User: How does this starting antibody Fv sit on its target, the CRISPR-associated endoribonuclease Cas2 from Fusobacterium nucleatum?

Target: MKRNINLFKCGGDKMYVVVVYDISLDEKGSRNWRKIFGICKRYLHHIQNSVFEGELSEVDIQRLKYEVSKYIRDDLDSFIIFKSRNERWMEKEMLGLQEDKTDNFL

Starting design: VH: EVQLVQSGAEVKKPGSSVKVSCKASGGNVYGYESSWVRQAPGQGLEWMGAINFFHGRSNYAQKFQGRVTITADESTSTAYMELSSLRSEDTAVYYCARIDFDDDVLDYWGQGTLVTVSS VL: NFMLTQPHSVSESPGKTVTISCTRSSGSIVFAGVQWYQQRPGSAPTTVIYENSKRHSGVPDRFSGSIDSSSNSASLTISGLKTEDEADYYCQSMDYPSDLVIFGGGTKLTVL

Backbone model:
């Protein structure tokens, strides 16, 4: 399904967010995992596996949550959002392979 | 209807760089990721990388990391792929394509840009 | 990383059925899913199948896609083969841990 999303960039407070999700991989879970990956990738920068980061307005955070909620099964799956008002309050350290496919680091 | 129009064919010398443009018309650019795929003569498709118009960050195949730079100009709905330190084996048709975030399909393709690297 | 292995070429007569295989070397093809593209000579690829088995808009229903977990493979099946089906066909899957797009080597379909 193609999405025609009209995204308005509001000048409100932005928060730095980190998303981590874990989907139980039964018959339906693989498709749900991929759908959630795509939703996260639209709004956030992919770090590795099911981990995403970026700066989002509260409006965009609510849009992300709404879209993801369509694919989360309350008793099987988890979707975690860590939020901070300022990225300077969170420090990202990476060990091991630093040169994956991303071109940006905090 | 989305259309992707690429810049014209180029002939380049080894060691130089090429920058191919891809302008989108129609549709919402935030609904897709702009992807780049090349095809050497008589060969298969090879994915190079992509860029997201929403946050402007790129992702590259390891083979091209360090030589490719993919950028986007949201205001003109145009993506750019620059490949540096060209070699004869970089002779190929370079396609831009859009990946739908929901199903990872390259649903719209540009017409292709032939880049010939010869001395 | 993984590879998607396709036969180099296949051929069949008009009106018959052909199946093109795509085998993933590591990681589950069921988990990652598969897309299929058709490329006629001199043209850009076009989408035939996405999400394993869904036909793209305008694709005849004689094109179908399937996946098989036991062999970790996908198949594109074309029934009622027509001469206009002669093209190169590519499967594509994702390396999600690294967010990479991977293509198969391509299969040249000849309609005799």
């Amino acid at each position: 399904m193609k999405r025609n999303i009209n995204l308005f960039k509001c000048g409100g407070d932005k928060m730095y967010v980190v998303v981590v999700y874990d989907i139980s991989l039964d018959e339906k879970g693989s498709r749900n995992w991929r759908k959630i990956f795509g939703i996260c990738k639209r709004y956030l920068h992919h770090i590795q596996n099911s981990v995403f980061e970026g700066e989002l307005s509260e409006v965009d955070i609510q849009r992300l949550k709404y879209e993801v909620s369509k694919y989360i099964r309350d008793d099987l799956d988890s979707f975690i959002i860590f939020k901070s008002r300022n990225e300077r309050w969170m420090e990202k350290e990476m060990l091991g392979l630093q040169e994956d496919k991303t071109d940006n680091f905090l | 209807e989305v259309q992707l129009v690429q810049s014209g064919a180029e002939v380049k010398k080894p060691g130089s760089s090429v920058k191919v443009s891809c302008k989108a018309s129609g549709g919402n650019v935030y609904g897709y990721e702009s992807s780049w795929v090349r095809q050497a003569p008589g060969q298969g498709l090879e994915w190079m990388g992509a860029i997201n118009f929403f946050h402007g960050r790129s992702n590259y195949a390891q083979k091209f990391q360090g030589r490719v730079t993919i950028t986007a100009d949201e205001s003109t709905s145009t993506a750019y792929m620059e490949l540096s330190s060209l070699r004869s084996e970089d002779t190929a048709v370079y396609y831009c394509a859009r990946i739908d975030f929901d199903d990872d399909v390259l649903d719209y393709w540009g017409q292709g840009t032939l880049v010939t690297v010869s001395s | 990383n993984f590879m998607l292995t396709q036969p180099h070429s296949v051929s069949e007569s008009p009106g018959k059925t052909v199946t093109i295989s795509c085998t993933r070397s590591s990681g589950s093809i069921v988990f990652a899913g598969v897309q299929w593209y058709q490329q006629r000579p001199g043209s850009a690829p076009t989408t035939v199948i996405y999400e394993n088995s869904k036909r793209h808009s305008g694709v005849p229903d004689r094109f179908s896609g399937s996946i098989d977990s036991s062999s970790n493979s996908a198949s594109l099946t074309i029934s009622g083969l027509k001469t206009e089906d002669e093209a190169d066909y590519y499967c594509q899957s994702m390396d999600y841990p690294s967010d990479l797009v991977i293509f198969g080597g391509g299969t040249k379909l000849t309609v005799l």

Model: It covers a basic, largely helical surface. Heavy-chain Glu33 and Asp102 pair with target Lys41 and Arg42, while heavy-chain His55 meets target Leu44 and His45. Light-chain Phe31 and Tyr96 lie against target Trp33. Numbering is sequential along each chain, not by an antibody scheme. All structures and effects here are computed, with no experimental confirmation.

User: What do heavy-chain Y30R and H55N do?

Model: They are predicted to be harmful. Position 30 grazes target Arg42 either way. In CDR-H2, Asn55 trades target Leu44 and His45 for the backbone of Lys41 and Arg42, and the antibody moves. Losing the histidine ring may be the cost.

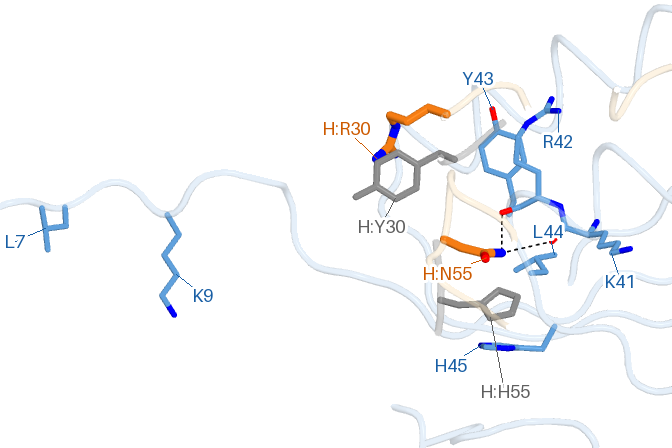
Heavy-chain Y30R and H55N near target Arg42, Leu44 and His45, with old side chains gray, new ones orange and target residues blue. These views use one predicted model apiece and draw its polar contacts as dashes; the description keeps to bonds found in a majority of the models.

User: And light-chain D99N?

Model: This substitution is predicted to be helpful and joins the best design so far. In CDR-L3, the amide keeps target Phe37 and His46, replacing a salt bridge to Lys41 with a hydrogen bond. New heavy-chain contacts with target Leu7 and Phe8 may contribute.

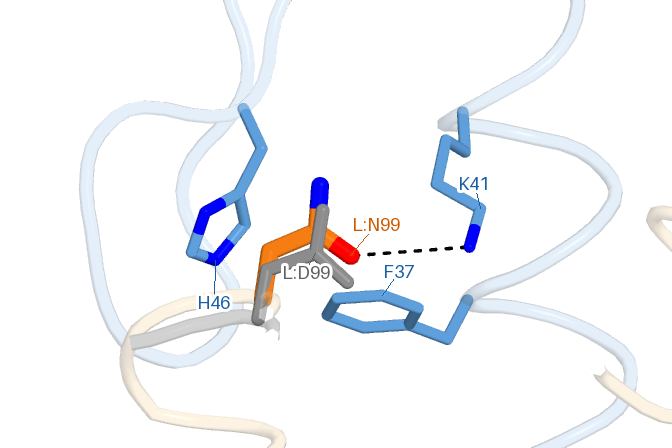
Light-chain D99N beside target Phe37, Lys41 and His46.

User: What about heavy-chain N52Y?

Model: It is predicted to be harmless, but is not kept. Packing against target Lys41 replaces hydrogen bonds to the Lys41 and Arg42 backbone, apparently an even trade.

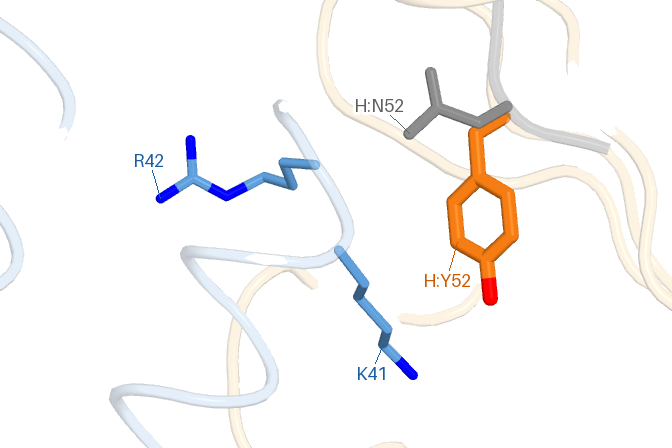
Heavy-chain N52Y beside target Lys41 and Arg42.

User: Heavy-chain H55N with D102E?

Model: The prediction is harmful. Residue 55 loses its hydrogen bond to target Leu44, and the antibody shifts. In CDR-H3, Glu102 gives up salt bridges to target Arg3 and Arg42 and approaches the like-charged Glu67. Either substitution could be responsible.

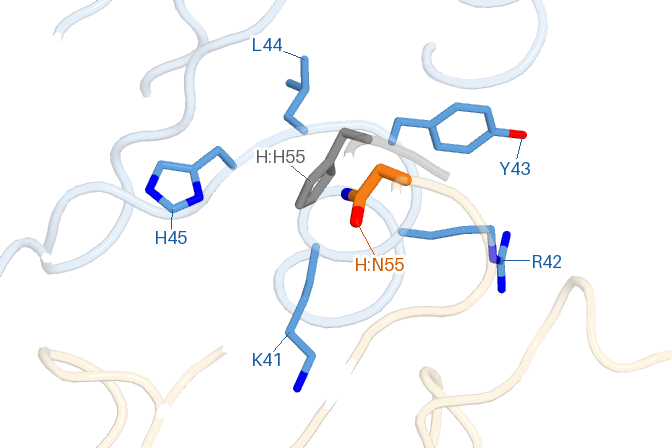
Heavy-chain H55N near target Lys41, Arg42 and Leu44.

User: How does heavy-chain H55D fare alone?

Model: It is predicted to be very harmful. Aspartate hydrogen-bonds to target His45 but loses Leu44, and the antibody repositions. Histidine can both pack and donate a hydrogen bond to backbone, a role a carboxylate probably cannot fill.

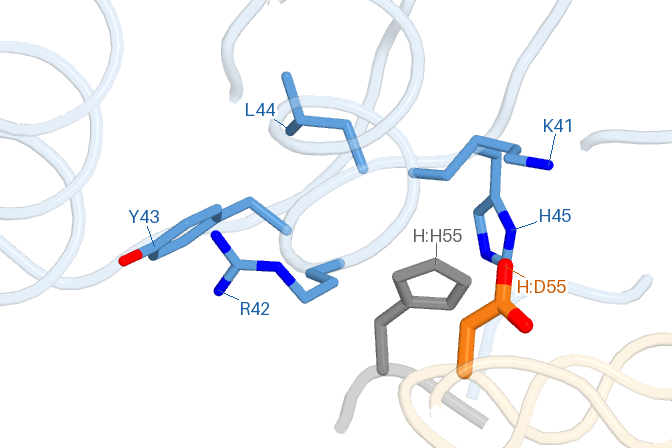
Heavy-chain H55D near target Leu44 and His45.

User: Light-chain F31D?

Model: This CDR-L1 mutant is predicted to be harmless and is not retained. Packing against target Leu25 and Trp33 disappears, but the backbone bond to Arg34 survives, and a new hydrogen bond to Ser30 may compensate.

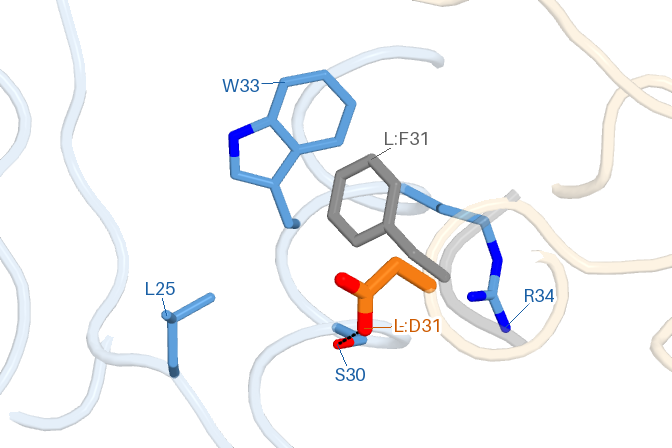
Light-chain F31D among target Leu25, Ser30, Trp33 and Arg34.

User: Heavy-chain R57G plus D102E?

Model: The pair is predicted to be slightly helpful, and both carry forward. Glycine at 57 sheds packing against target His45 and Phe105, while residue 102 loses its salt bridges. Neighbouring heavy-chain Asp103 gains bridges to target Lys2 and Lys35, perhaps outweighing those losses.

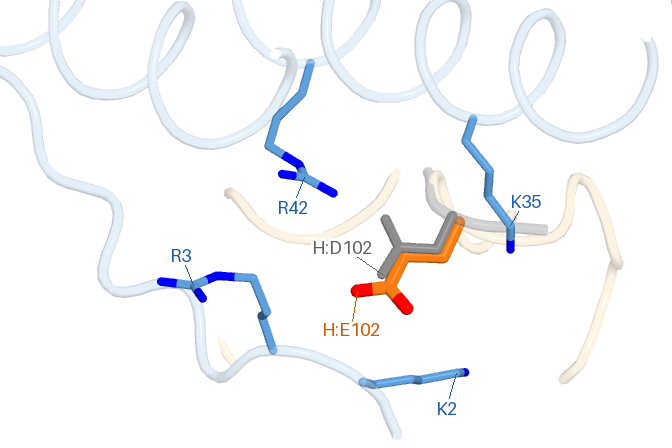
Heavy-chain D102E near target Lys2, Arg3, Lys35 and Arg42.

User: What happens with heavy-chain G31E and E33M?

Model: The predicted effect is neutral, so neither stays. In CDR-H1, Glu31 adds contact with target Ile5, while Met33 lies against target Lys41 as glutamate does. That packing seems not to require a charge.

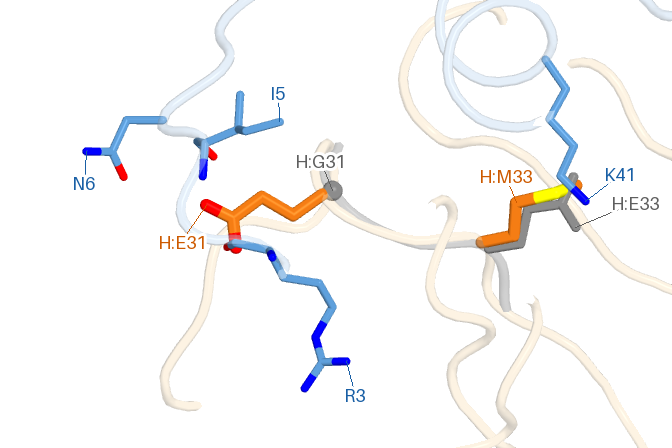
Heavy-chain G31E and E33M near target Ile5 and Lys41.

User: Heavy-chain H55N with light-chain S98K?

Model: Together they are predicted to be harmful. Light-chain Lys98 gains salt bridges to target Asp100 and Asp103, but heavy-chain Asn55 holds only target His45, losing Tyr43 and Leu44. Earlier mutants make position 55 the likelier cause.

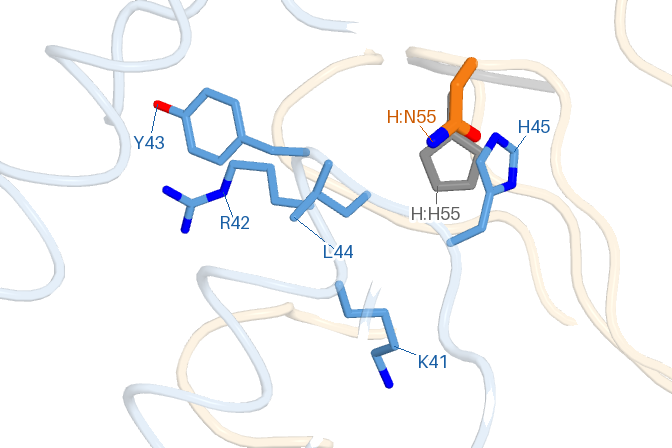
Heavy-chain H55N beside target Tyr43, Leu44 and His45.

User: And heavy-chain D104A?

Model: It is predicted to be harmless, though not adopted. CDR-H3 loses a salt bridge to target Lys41 and the antibody settles differently, suggesting that this bridge is dispensable.

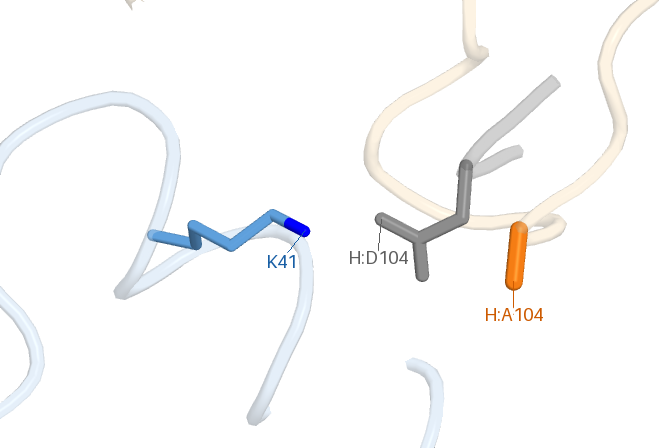
Heavy-chain D104A near target Lys41.

User: Heavy-chain I99Q with light-chain S98K?

Model: Predicted to be helpful, this mutant becomes the best design so far. The glutamine only brushes target Lys41, and the lysine skims target His46 and Lys101. Heavy-chain Glu102 takes over its neighbour's salt bridge to target Lys35. These contacts do not clearly explain the gain.

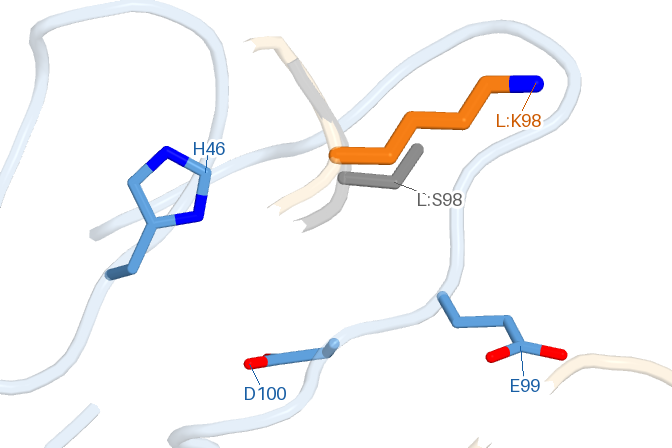
Light-chain S98K near target His46, Glu99 and Asp100.

User: How about heavy-chain F54E and light-chain K98Q?

Model: That combination is predicted to be harmful. The glutamate leaves target Lys9 and Tyr43 for salt bridges with Arg3 and Arg42, while the glutamine hydrogen-bonds to target Lys101. Charge pairing may be a poor replacement for aromatic packing here.

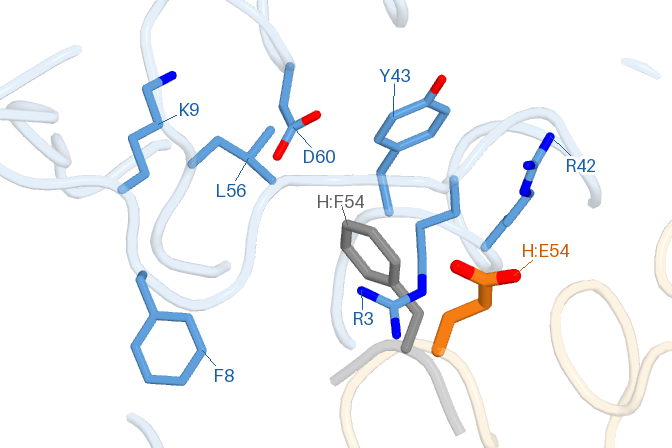
Heavy-chain F54E among target Arg3, Lys9, Arg42 and Tyr43.

User: Heavy-chain Y30Q and light-chain N99Y?

Model: They are predicted to be strongly harmful. Heavy-chain residue 30 loses target Leu7 and Lys9, light-chain residue 99 loses its hydrogen bond to target Lys41, and the antibody moves. Lost packing or the new tyrosine's bulk could be at fault.

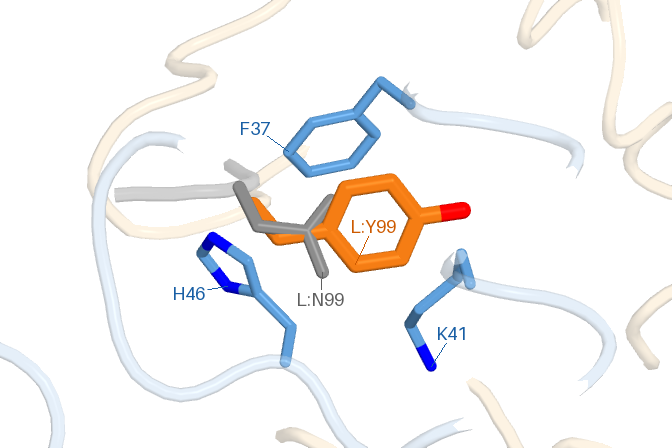
Light-chain N99Y beside target Phe37, Lys41 and His46.

User: Heavy-chain E102W with light-chain E51Y?

Model: The pair is predicted to be harmless and is left out. Tryptophan rests against target Lys2, Ile5, Lys35 and Ile39, and the CDR-L2 tyrosine hydrogen-bonds to target Arg34. This may offset the lost salt bridges to target Arg31 and Lys35.

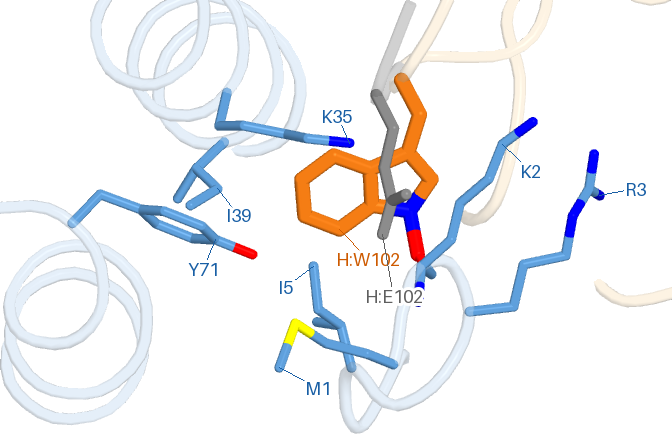
Heavy-chain E102W among target Lys2, Ile5, Lys35 and Ile39.

User: Heavy-chain H55D with light-chain Y96Q?

Model: This mutant is predicted to be severely harmful. It cannot be placed reliably, so its contacts are unknown. It removes both the histidine at target Leu44 and the tyrosine covering target Trp33, Arg34 and Phe37. Since H55D is damaging alone, the share due to Y96Q is unclear.

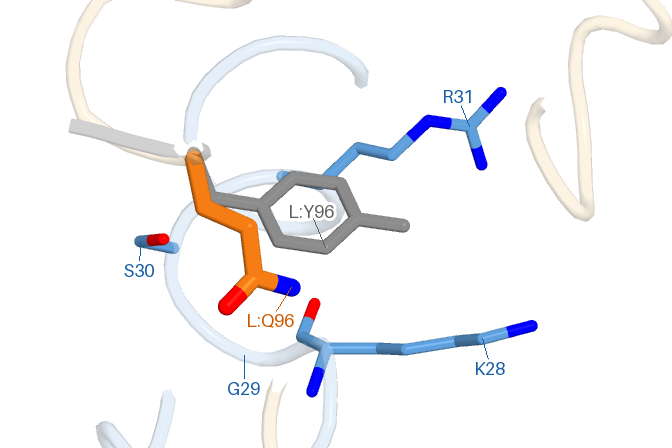
Light-chain Y96Q near target Lys28 to Arg31, with the old binder overlaid on the new pose.

User: Heavy-chain N28Y and light-chain F31V?

Model: A slightly harmful effect is predicted. The tyrosine keeps target Leu7 and adds Asn6, while the valine exchanges target Ser30 for Phe105. Bonds to target Lys35 lost elsewhere may explain the dip.

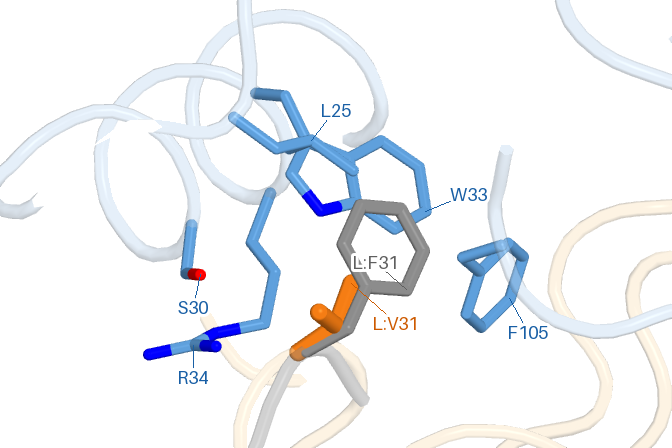
Light-chain F31V near target Leu25, Ser30, Trp33 and Phe105.

User: Heavy-chain Y30R with light-chain N99D?

Model: These are predicted to be harmless, and neither is kept. The arginine lets go of target Leu7 and Lys9, while the aspartate restores a salt bridge to target Lys41. Asparagine's earlier advantage may therefore depend on context.

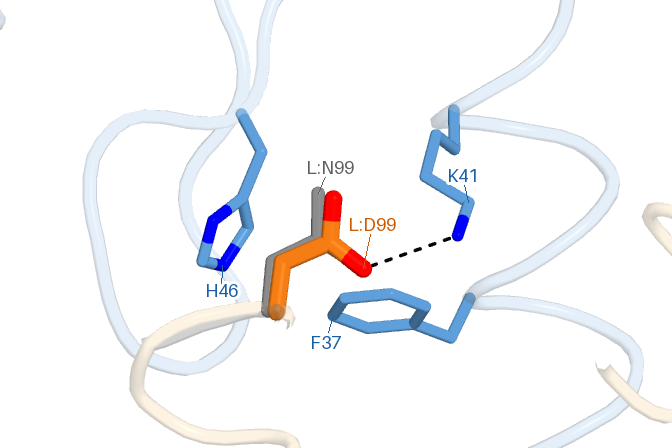
Light-chain N99D beside target Phe37, Lys41 and His46.

User: Which design is best overall?

Model: It carries heavy-chain R57G, I99Q and D102E with light-chain S98K and N99D, and is predicted to be far better than the start, with a confidently modelled interface.

Final design: VH: EVQLVQSGAEVKKPGSSVKVSCKASGGNVYGYESSWVRQAPGQGLEWMGAINFFHGGSNYAQKFQGRVTITADESTSTAYMELSSLRSEDTAVYYCARQDFEDDVLDYWGQGTLVTVSS VL: NFMLTQPHSVSESPGKTVTISCTRSSGSIVFAGVQWYQQRPGSAPTTVIYENSKRHSGVPDRFSGSIDSSSNSASLTISGLKTEDEADYYCQSMDYPKNLVIFGGGTKLTVL

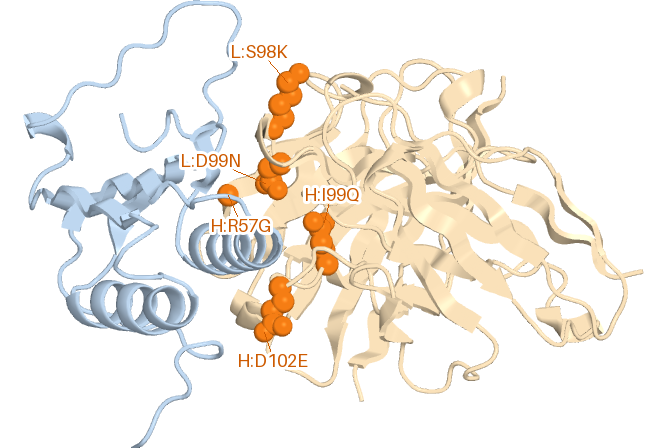
The final complex, with the target pale blue, the binder pale orange and changed side chains as orange spheres.

User: What does this target want from a binder?

Model: The predictions most clearly favor heavy-chain His55 against target Leu44 and His45. They also favor aromatic rings at heavy-chain 54 and light-chain 96, though that evidence comes from paired substitutions. Heavy-chain Phe101 meets target Gly38, Lys41 and Arg42, but is never varied. Light-chain 99 seems best suited to a small polar side chain that bonds to target Lys41.

Acidic side chains complement this basic surface, yet several salt bridges appear replaceable. The predictions argue against aspartate or asparagine at heavy-chain 55 and, more tentatively, against bulk at light-chain 99 or polar replacements for the rings at heavy-chain 54 and light-chain 96.